# Tuning an antibody Fv against an ATPase with chaperone activity

The target is an ATPase with chaperone activity, possibly just one domain of it: MYEENQSEIPESFMKLYVKPHQHKPSLPRAELTRRYELCEDLANMLVDTVSTQQFQLGITEDDALEKCWRGLQTQPDLVNGAESFWVVCRLAELLGWPLPESTWA

The starting Fv, numbered sequentially along each chain: VH: EVQLVQSGAEVKKPGESLKISCKGSGYNFTDYWIGWVRQMPGKGLEWMGMINAGKSIIYYSEKFKVQVTISADKSISTAYLQWSSLKASDTAMYYCARDLSKVSEAYGYWGQGTLVTVSS VL: DIVMTQTPLSLSVTPGQPASISCRSSQSVLNIVDANNLHWYLQKPGQSPQLLIYELPRRASGVPDRFSGSGSGTDFTLKISRVEAEDVGVYYCMQTIEPQPTFGQGTKVEIK

Folding the sequences together gives this model.
Amino acid sequence: MYEENQSEIPESFMKLYVKPHQHKPSLPRAELTRRYELCEDLANMLVDTVSTQQFQLGITEDDALEKCWRGLQTQPDLVNGAESFWVVCRLAELLGWPLPESTWA
Amino acid sequence: EVQLVQSGAEVKKPGESLKISCKGSGYNFTDYWIGWVRQMPGKGLEWMGMINAGKSIIYYSEKFKVQVTISADKSISTAYLQWSSLKASDTAMYYCARDLSKVSEAYGYWGQGTLVTVSS
Amino acid sequence: DIVMTQTPLSLSVTPGQPASISCRSSQSVLNIVDANNLHWYLQKPGQSPQLLIYELPRRASGVPDRFSGSGSGTDFTLKISRVEAEDVGVYYCMQTIEPQPTFGQGTKVEIK
Repeated sequence: MYEENQSEIPESFMKLYVKPHQHKPSLPRAELTRRYELCEDLANMLVDTVSTQQFQLGITEDDALEKCWRGLQTQPDLVNGAESFWVVCRLAELLGWPLPESTWA
Repeated sequence: EVQLVQSGAEVKKPGESLKISCKGSGYNFTDYWIGWVRQMPGKGLEWMGMINAGKSIIYYSEKFKVQVTISADKSISTAYLQWSSLKASDTAMYYCARDLSKVSEAYGYWGQGTLVTVSS
Repeated sequence: DIVMTQTPLSLSVTPGQPASISCRSSQSVLNIVDANNLHWYLQKPGQSPQLLIYELPRRASGVPDRFSGSGSGTDFTLKISRVEAEDVGVYYCMQTIEPQPTFGQGTKVEIK
């Protein structure tokens, strides 16, 4: 049986759950891993949709990422606010696009 | 202030050509989509097509794609809806509309409408 | 094309009473990126349409809070908590889930 620590959770994701004056995330490791894997999978699932929308609508890469972020805001039971922004940043990395600024309202 | 001003009412006979206009002001015309919406007398709204003049992209409803031509002249911030040969069934109110924002496809701004009457 | 079906097609309401309008899409597709692409318009008598609700449930600027939208999947609802005389007109839902928009057939609201 092949057993591998398949992926370490990125620091960018870990920081979503680290409170001030603490070094450890606020979640148990197993739950943190589940949240990370959900968010990573979600970003990968959205790549084709977001790139297609950007091309079809003739909008900028930043606008396409904002549209995606707005859509995630309608799914609070799936991801929280901090996770949704992380997903969009990860999506930008997967597409080779500039990272968005956190100035969306 | 964003405004869409349409050309005036038209009275035409079957077989005549027609080009109606929608002039946008108060925003950068090339950054947004302009859609065309038909409303036949006593009927609901029907989406006809849309144009992004900045990217030179046009989409048509399947129903209307062989009936009308959508175009724009970005030098005068104006979108057009055009028929080569009008039919009596083209009698309707025609609206232009602009999307609310670059990230929302809702029609936030509407022209006043152009009434087109086609009768023999 | 996605067909949007509104019910009822006509509604007579006593002033001050609530009204509810249903909109159903022909495709039951939940797409996270497109889940917010359901919009509502009001066309008052003799006027151009005006935006009420965009990217459900967001209210357009200047729209009173007696208007609210809800729904998910294929079933969507516009509610007016207390109908006023100025609310008379035809209400339309519109989807932008697919690249090309479609409207519902409209619901006429009258005061009785």

All structures and effects on binding here are computed, reflecting a prediction model's judgment of the interface rather than any measurement.

## 1. Heavy E105D

Heavy Glu105, in CDR-H3, forms a salt bridge with target Lys67. Shortening it to aspartate lowers predicted affinity, so the starting design remains the current lead. The new residue cannot be placed reliably, but since the charge is unchanged, the likely problem is reach: aspartate is one methylene shorter.

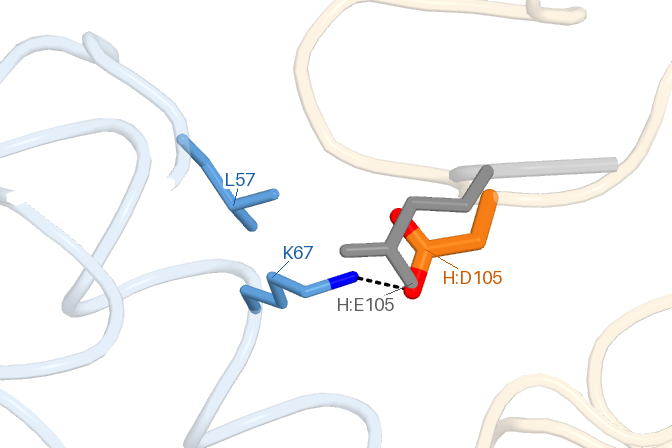
Heavy E105D, with the old side chain in gray, the new one in orange, and target Leu57 and Lys67 in blue. Dashes in these pictures mark polar contacts in a single prediction; a bond that most other predictions lack is treated as absent in the text.

## 2. Heavy K55M and I57L

In CDR-H2, heavy Lys55 rests against target Gly58, while heavy Ile57 grazes target Phe55, Gln56 and Gly58. The candidate scores level with the current lead and is not kept.

Methionine preserves the Gly58 contact, suggesting that it needs no charge, and leucine stays peripheral. Elsewhere, light Leu30 meets target Leu46 and light Pro99 meets target Gln56, with no net benefit.

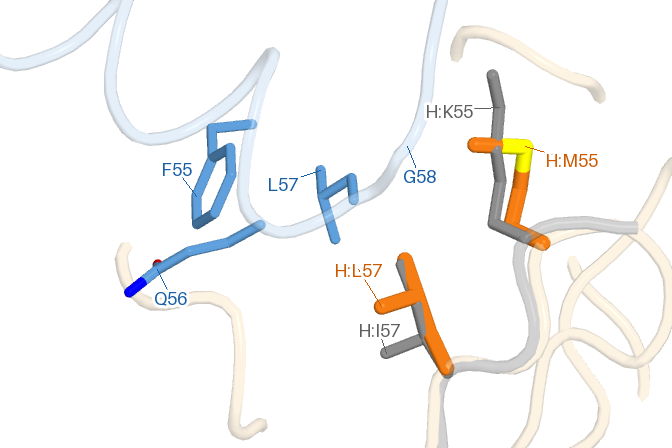
Heavy K55M and I57L beside target Phe55, Gln56, Leu57 and Gly58.

## 3. Light I32T

Light Ile32, in CDR-L1, lies against target Gln75 and Leu78. With threonine there, the candidate comes out behind in the prediction and is dropped. Its pose is uncertain. Threonine keeps isoleucine's branching but is smaller and more polar, which probably weakens hydrophobic packing.

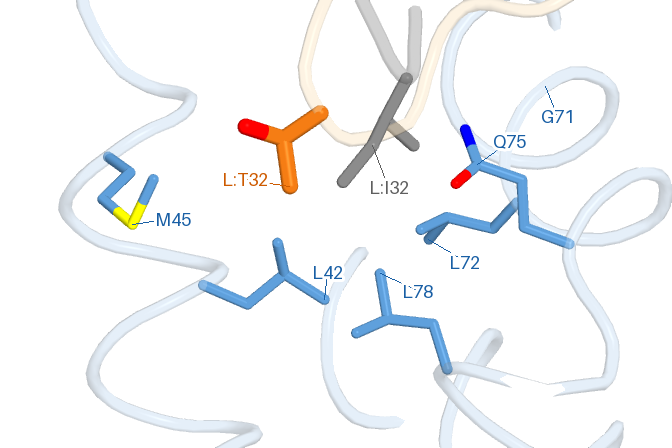
Light I32T with target Leu42, Leu72, Gln75 and Leu78.

## 4. Light I32D

The same isoleucine, touching target Gln75 and Leu78, now becomes aspartate. Predicted affinity is lower, and isoleucine stays. No dependable structure emerges, though a carboxylate would be expected to pay heavily for shedding water among the target's leucines.

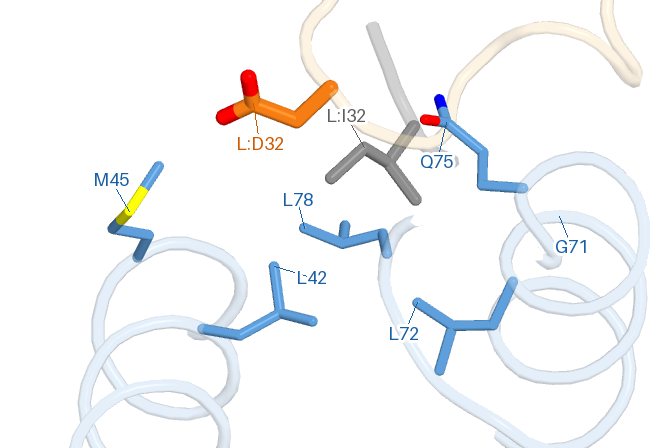
Light I32D with target Leu42, Leu72, Gln75 and Leu78.

## 5. Heavy Y59R

Heavy Tyr59, in CDR-H2, hydrogen-bonds to the backbone of target Gln56. The arginine candidate scores below the current lead and is set aside. Its contacts are unresolved. Arginine can donate hydrogen bonds too, but its flexible chain may not position a donor as precisely as tyrosine's ring does.

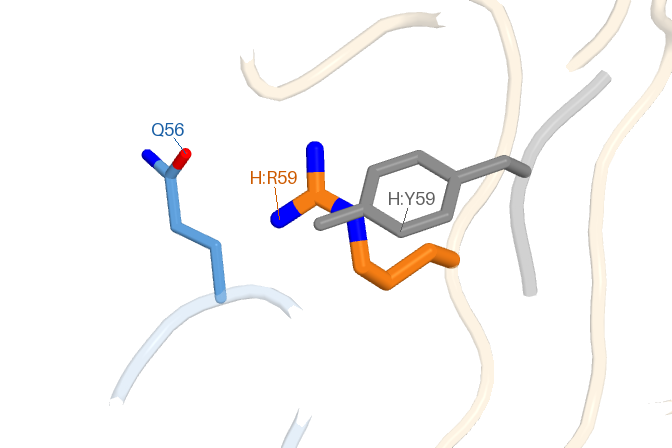
Heavy Y59R next to target Gln56.

## 6. Light N37M and R58S

Light Asn37, in CDR-L1, has no consistent contact with the target, and light Arg58, in CDR-L2, sits near the similarly positive target Arg70. Together the substitutions lower predicted affinity, and neither is kept.

Removing a repulsion might be expected to help, and without a trustworthy pose the contacts cannot explain the loss. Either original residue could be supporting the shape of its loop.

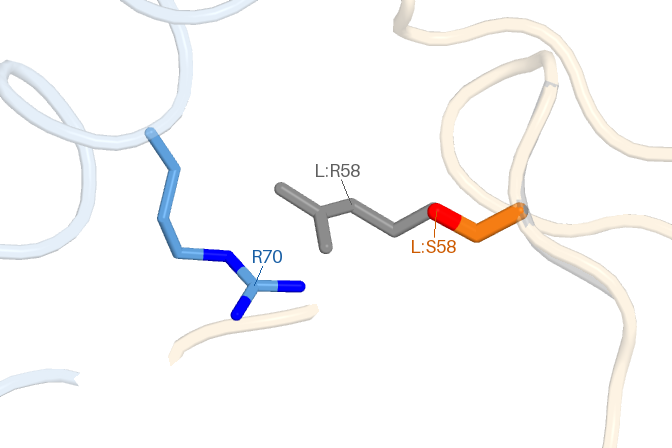
Light R58S near target Arg70, overlaid on the earlier design's pose.

## 7. Light V33A

Light Val33, in CDR-L1, nestles against target Leu46, Thr49 and Cys68, all in helices. Trimming it to alanine raises predicted affinity, and this candidate becomes the current lead.

Alanine retains only the Thr49 contact, so added packing at this position does not explain the gain. Perhaps valine's branched side chain is too bulky here, and a methyl group lets the loop settle more comfortably.

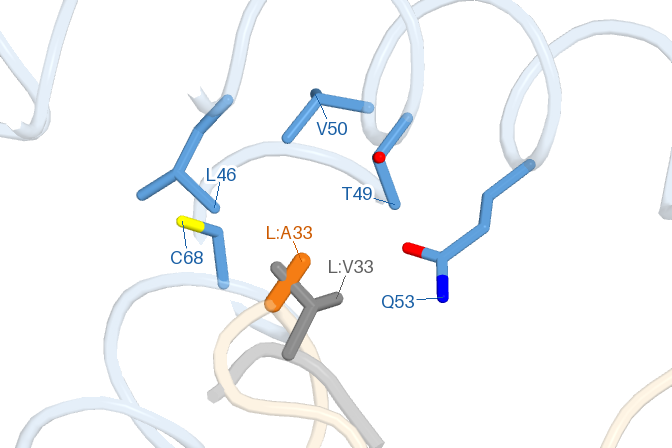
Light V33A among target Leu46, Thr49, Gln53 and Cys68.

## 8. Heavy Y59K and light Y54F

Heavy Tyr59 bonds to the target Gln56 backbone, while light Tyr54, a framework residue, only brushes target Arg70. The candidate falls far behind in the prediction, so both tyrosines stay.

The new arrangement is uncertain. As with arginine, lysine at heavy 59 may fail to reproduce the backbone bond, though the lost light-chain hydroxyl could also contribute.

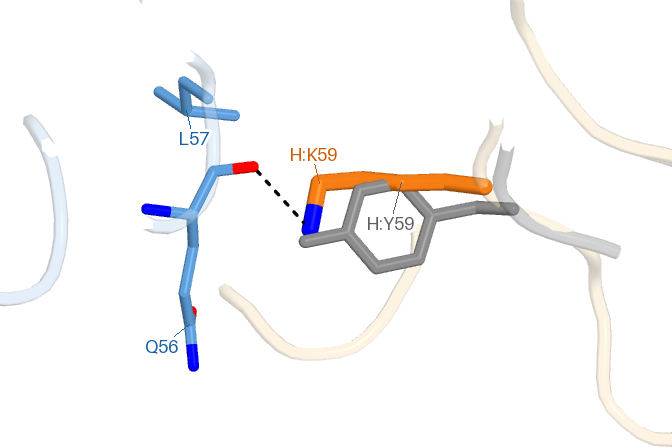
Heavy Y59K beside target Gln56 and Leu57.

## 9. Light I32L and A33I

In the current lead, light Ile32 contacts target Leu78 and light Ala33 contacts target Thr49. This pair of substitutions scores below the lead and is discarded. Neither side chain can be located with confidence. Restoring bulk at light 33 plausibly undoes alanine's advantage, but the altered branching at light 32 may matter as well.

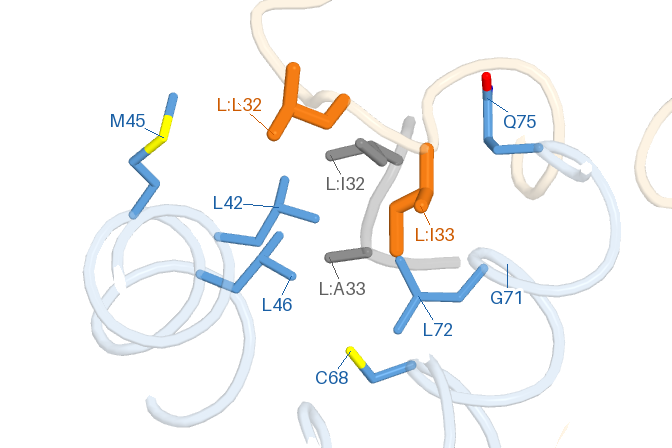
Light I32L and A33I with target Leu46, Cys68, Leu72 and Gln75.

## 10. Light N31T and A35R

Within CDR-L1, light Asn31 skims target Thr49 and Gln53, and light Ala35 leans on target Arg70. Predicted affinity is much lower with the substitutions, and the current lead holds. No reliable pose is available. An arginine beside target Arg70 could bring both crowding and repulsion, although its effect cannot be separated from the threonine's.

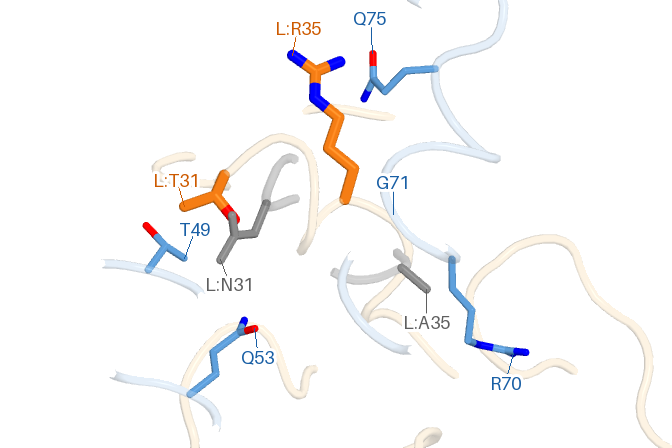
Light N31T and A35R overlaid on the earlier design's pose, with target Thr49, Gln53 and Arg70.

## 11. Heavy K102R and light V29L

Heavy Lys102, in CDR-H3, lies against target Asp63, whereas light Val29, in CDR-L1, makes no lasting target contact. The candidate comes out ahead in the prediction, and both substitutions join the current lead.

Arginine keeps the packing and adds a salt bridge to Asp63, probably because its broad guanidinium group pairs well with a carboxylate. That is the visible explanation, but light Leu29, still without a steady contact, could help indirectly.

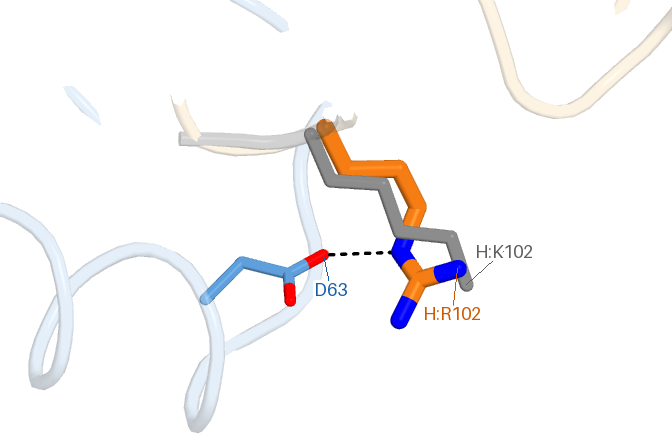
Heavy K102R facing target Asp63.

## 12. Heavy V103T

Heavy Val103 sits along a target helix, touching Asp63, Glu66, Lys67 and Arg70. Threonine, nearly the same shape, scores below the current lead and is not adopted.

It still contacts target Asp63, Glu66 and Lys67, and gains backbone-mediated hydrogen bonds with Lys67 and Arg70, plus a further bond to Arg70. These may not repay the cost of burying a hydroxyl. Charged residues have nonpolar stems, which valine may suit better.

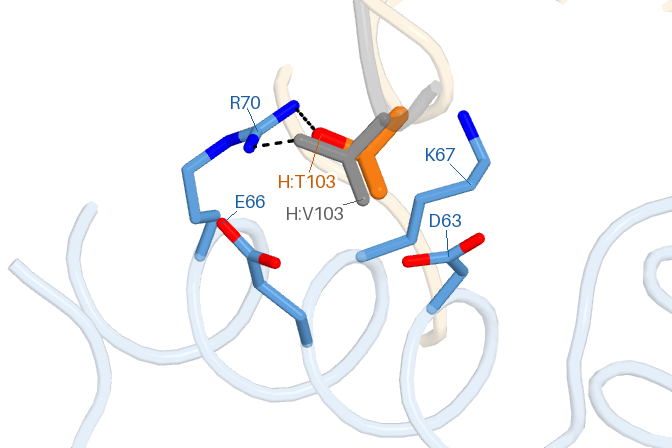
Heavy V103T against target Asp63, Glu66, Lys67 and Arg70.

## 13. Light A35P and P101R

Light Ala35 touches target Arg70, and light Pro101, in CDR-L3, has no stable partner on the target. Predicted affinity is essentially unchanged, so the current lead stays. Proline at light 35 reaches target Lys67 as well as Arg70, while the new arginine finds no steady contact. The substitutions may each be neutral, or they may offset one another.

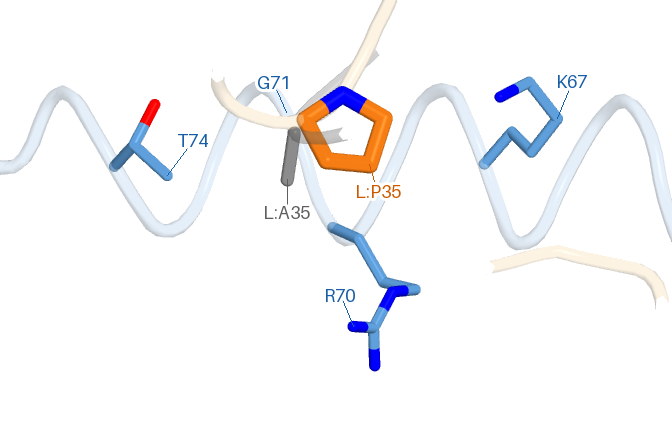
Light A35P with target Lys67, Arg70, Gly71 and Thr74.

## 14. Heavy R102Y and light A33L

Heavy Arg102 packs and pairs its charge with target Asp63, and light Ala33 touches target Thr49. Replacing both puts the candidate far below the current lead, and it is dropped. The geometry is unresolved, but there are plausible costs at each site: tyrosine cannot form the salt bridge, and leucine adds bulk where alanine outscores valine.

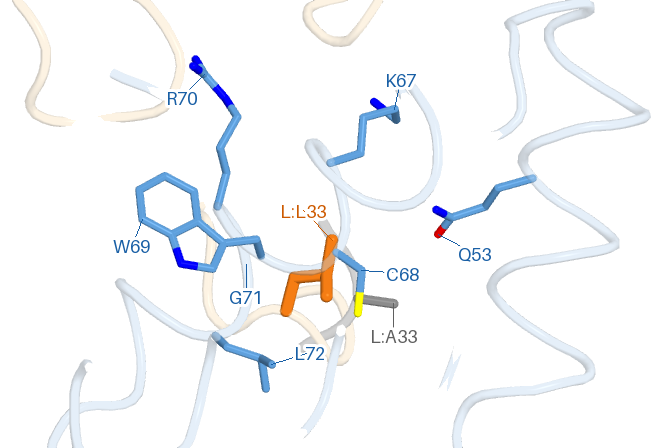
Light A33L overlaid on the earlier design's pose, near target Gln53, Lys67, Cys68 and Leu72.

## 15. Heavy W33I and light P99L

Heavy Trp33, in CDR-H1, presses against target Leu57 and hydrogen-bonds to its backbone. Light Pro99, in CDR-L3, makes only glancing contact with target Gln56. Predicted affinity is higher with the two substitutions, and both enter the current lead.

Heavy Ile33 hardly reaches target Leu57, but light Leu99 now packs against target Gln56 and Leu57, and heavy Asn52 picks up a bond to that leucine's backbone. Tryptophan's jobs appear to pass to other residues, although neither substitution can be credited alone.

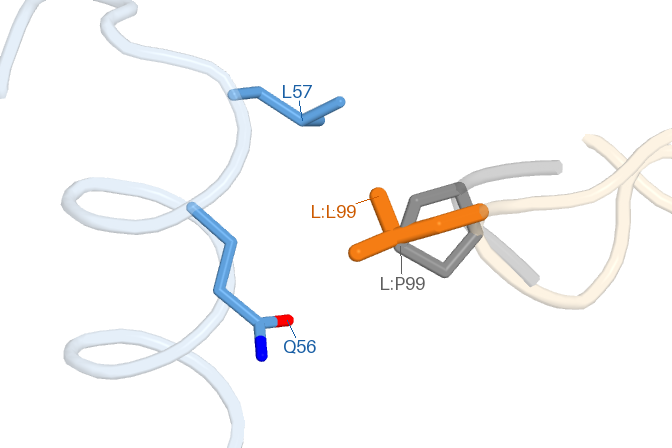
Light P99L beside target Gln56 and Leu57.

## 16. Light D34G

In the current lead, light Asp34 hydrogen-bonds to target Gln53 and forms a salt bridge with target Lys67. Glycine lowers predicted affinity sharply and is rejected.

It merely grazes target Lys67 and Gly71. Light Ile32 gains contact with target Leu42 but loses target Gln75 and a backbone-to-backbone bond with target Leu72, while light Ala35 loses target Arg70. The aspartate seems to anchor this stretch of CDR-L1, which flexible glycine may loosen further.

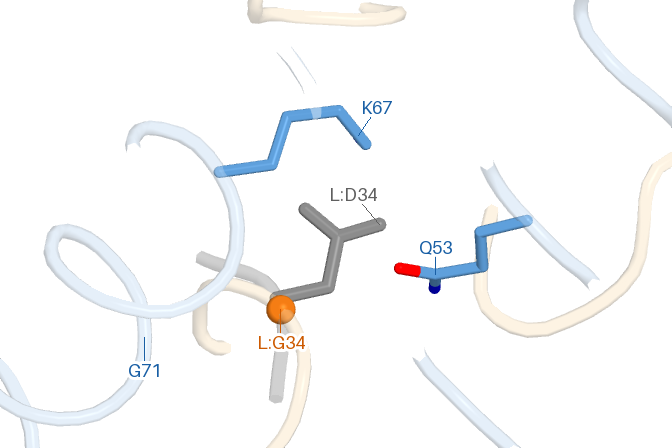
Light D34G with target Gln53, Lys67 and Gly71.

## 17. Light E55R

Light Glu55, in CDR-L2, makes a salt bridge with target Arg70. Reversing its charge leaves the candidate far behind in the prediction, so glutamate stays. There is no convincing pose, but the substitution presumably turns attraction into repulsion, with light Arg58 already nearby.

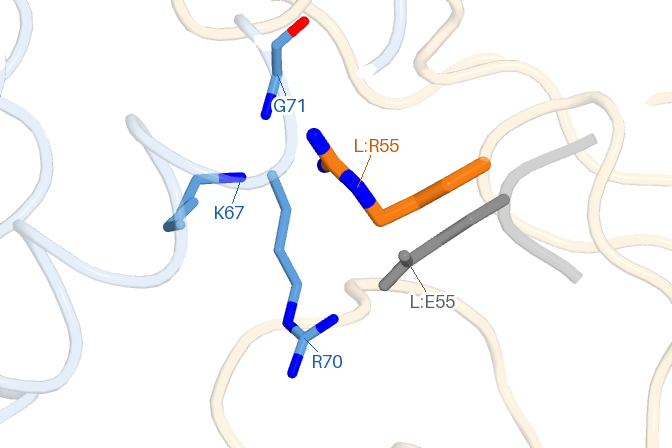
Light E55R near target Lys67, Arg70 and Gly71.

## 18. Light A35P

Light Ala35, resting against target Arg70, changes to proline again, this time alone. The candidate scores below the current lead and is not kept.

Proline contacts target Lys67 and Arg70, and light Ala33 regains target Thr49. However, light Ile32 loses its backbone bond to target Leu72 and its contact with target Gln75. Proline's rigid ring may trade local packing for a poorer loop shape. Its neutral showing in candidate 13 comes with a different lead and an accompanying substitution, so the cost may depend on context.

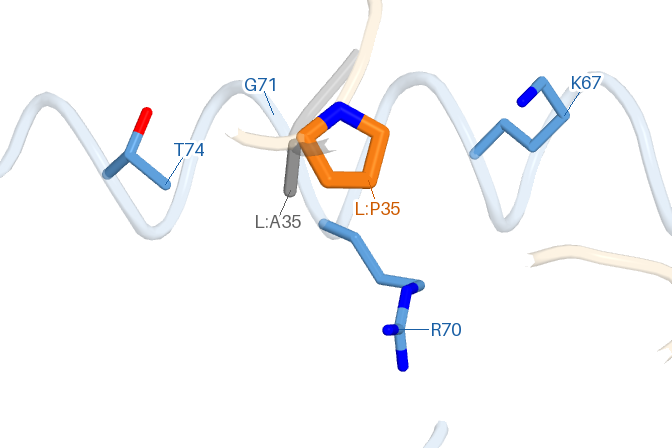
Light A35P beside target Lys67, Arg70, Gly71 and Thr74.

## The final design

The best design is candidate 15, which carries heavy W33I and K102R with light V29L, V33A and P99L. Its predicted affinity is far higher than the starting design's, and its interface is modelled with moderate confidence.

Its sequence: VH: EVQLVQSGAEVKKPGESLKISCKGSGYNFTDYIIGWVRQMPGKGLEWMGMINAGKSIIYYSEKFKVQVTISADKSISTAYLQWSSLKASDTAMYYCARDLSRVSEAYGYWGQGTLVTVSS VL: DIVMTQTPLSLSVTPGQPASISCRSSQSLLNIADANNLHWYLQKPGQSPQLLIYELPRRASGVPDRFSGSGSGTDFTLKISRVEAEDVGVYYCMQTIELQPTFGQGTKVEIK

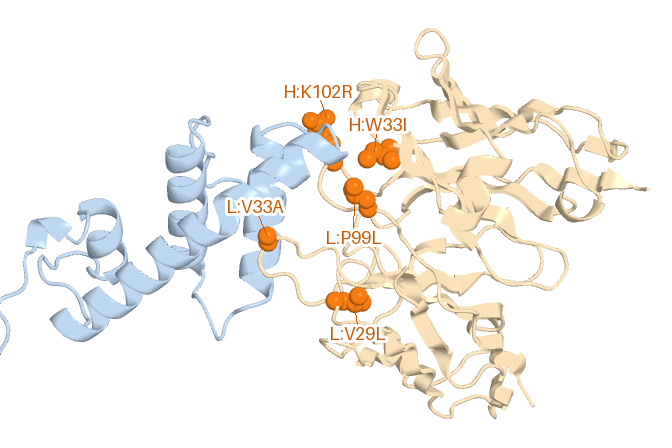
The final complex, with the target in pale blue, the binder in pale orange and the side chains that differ from the start as orange spheres.

## What this target wants from a binder

Along the target's charged helix, the predictions favor complementary charges with enough reach: heavy Arg102 for Asp63, heavy Glu105 and light Asp34 for Lys67, and light Glu55 for Arg70. Among these, heavy 103 does better as nonpolar valine than as threonine.

In CDR-L1, they favor hydrophobic isoleucine at light 32, with its backbone bonded to target Leu72, and small alanines at light 33 and 35. Around target Gln56 and Leu57, the best model combines backbone hydrogen bonds from heavy Tyr59 and Asn52 with hydrophobic packing from light Leu99.

The predictions argue against shortening, removing or reversing the binder's acidic anchors, putting polar residues at light 32, or replacing heavy Tyr59 with a flexible positive side chain. Bulk at light 33 and arginine or proline at light 35 also look unhelpful, though some of that evidence comes from paired substitutions. Extra contacts alone are a poor guide here, since they may come at the price of a buried polar group or a displaced loop.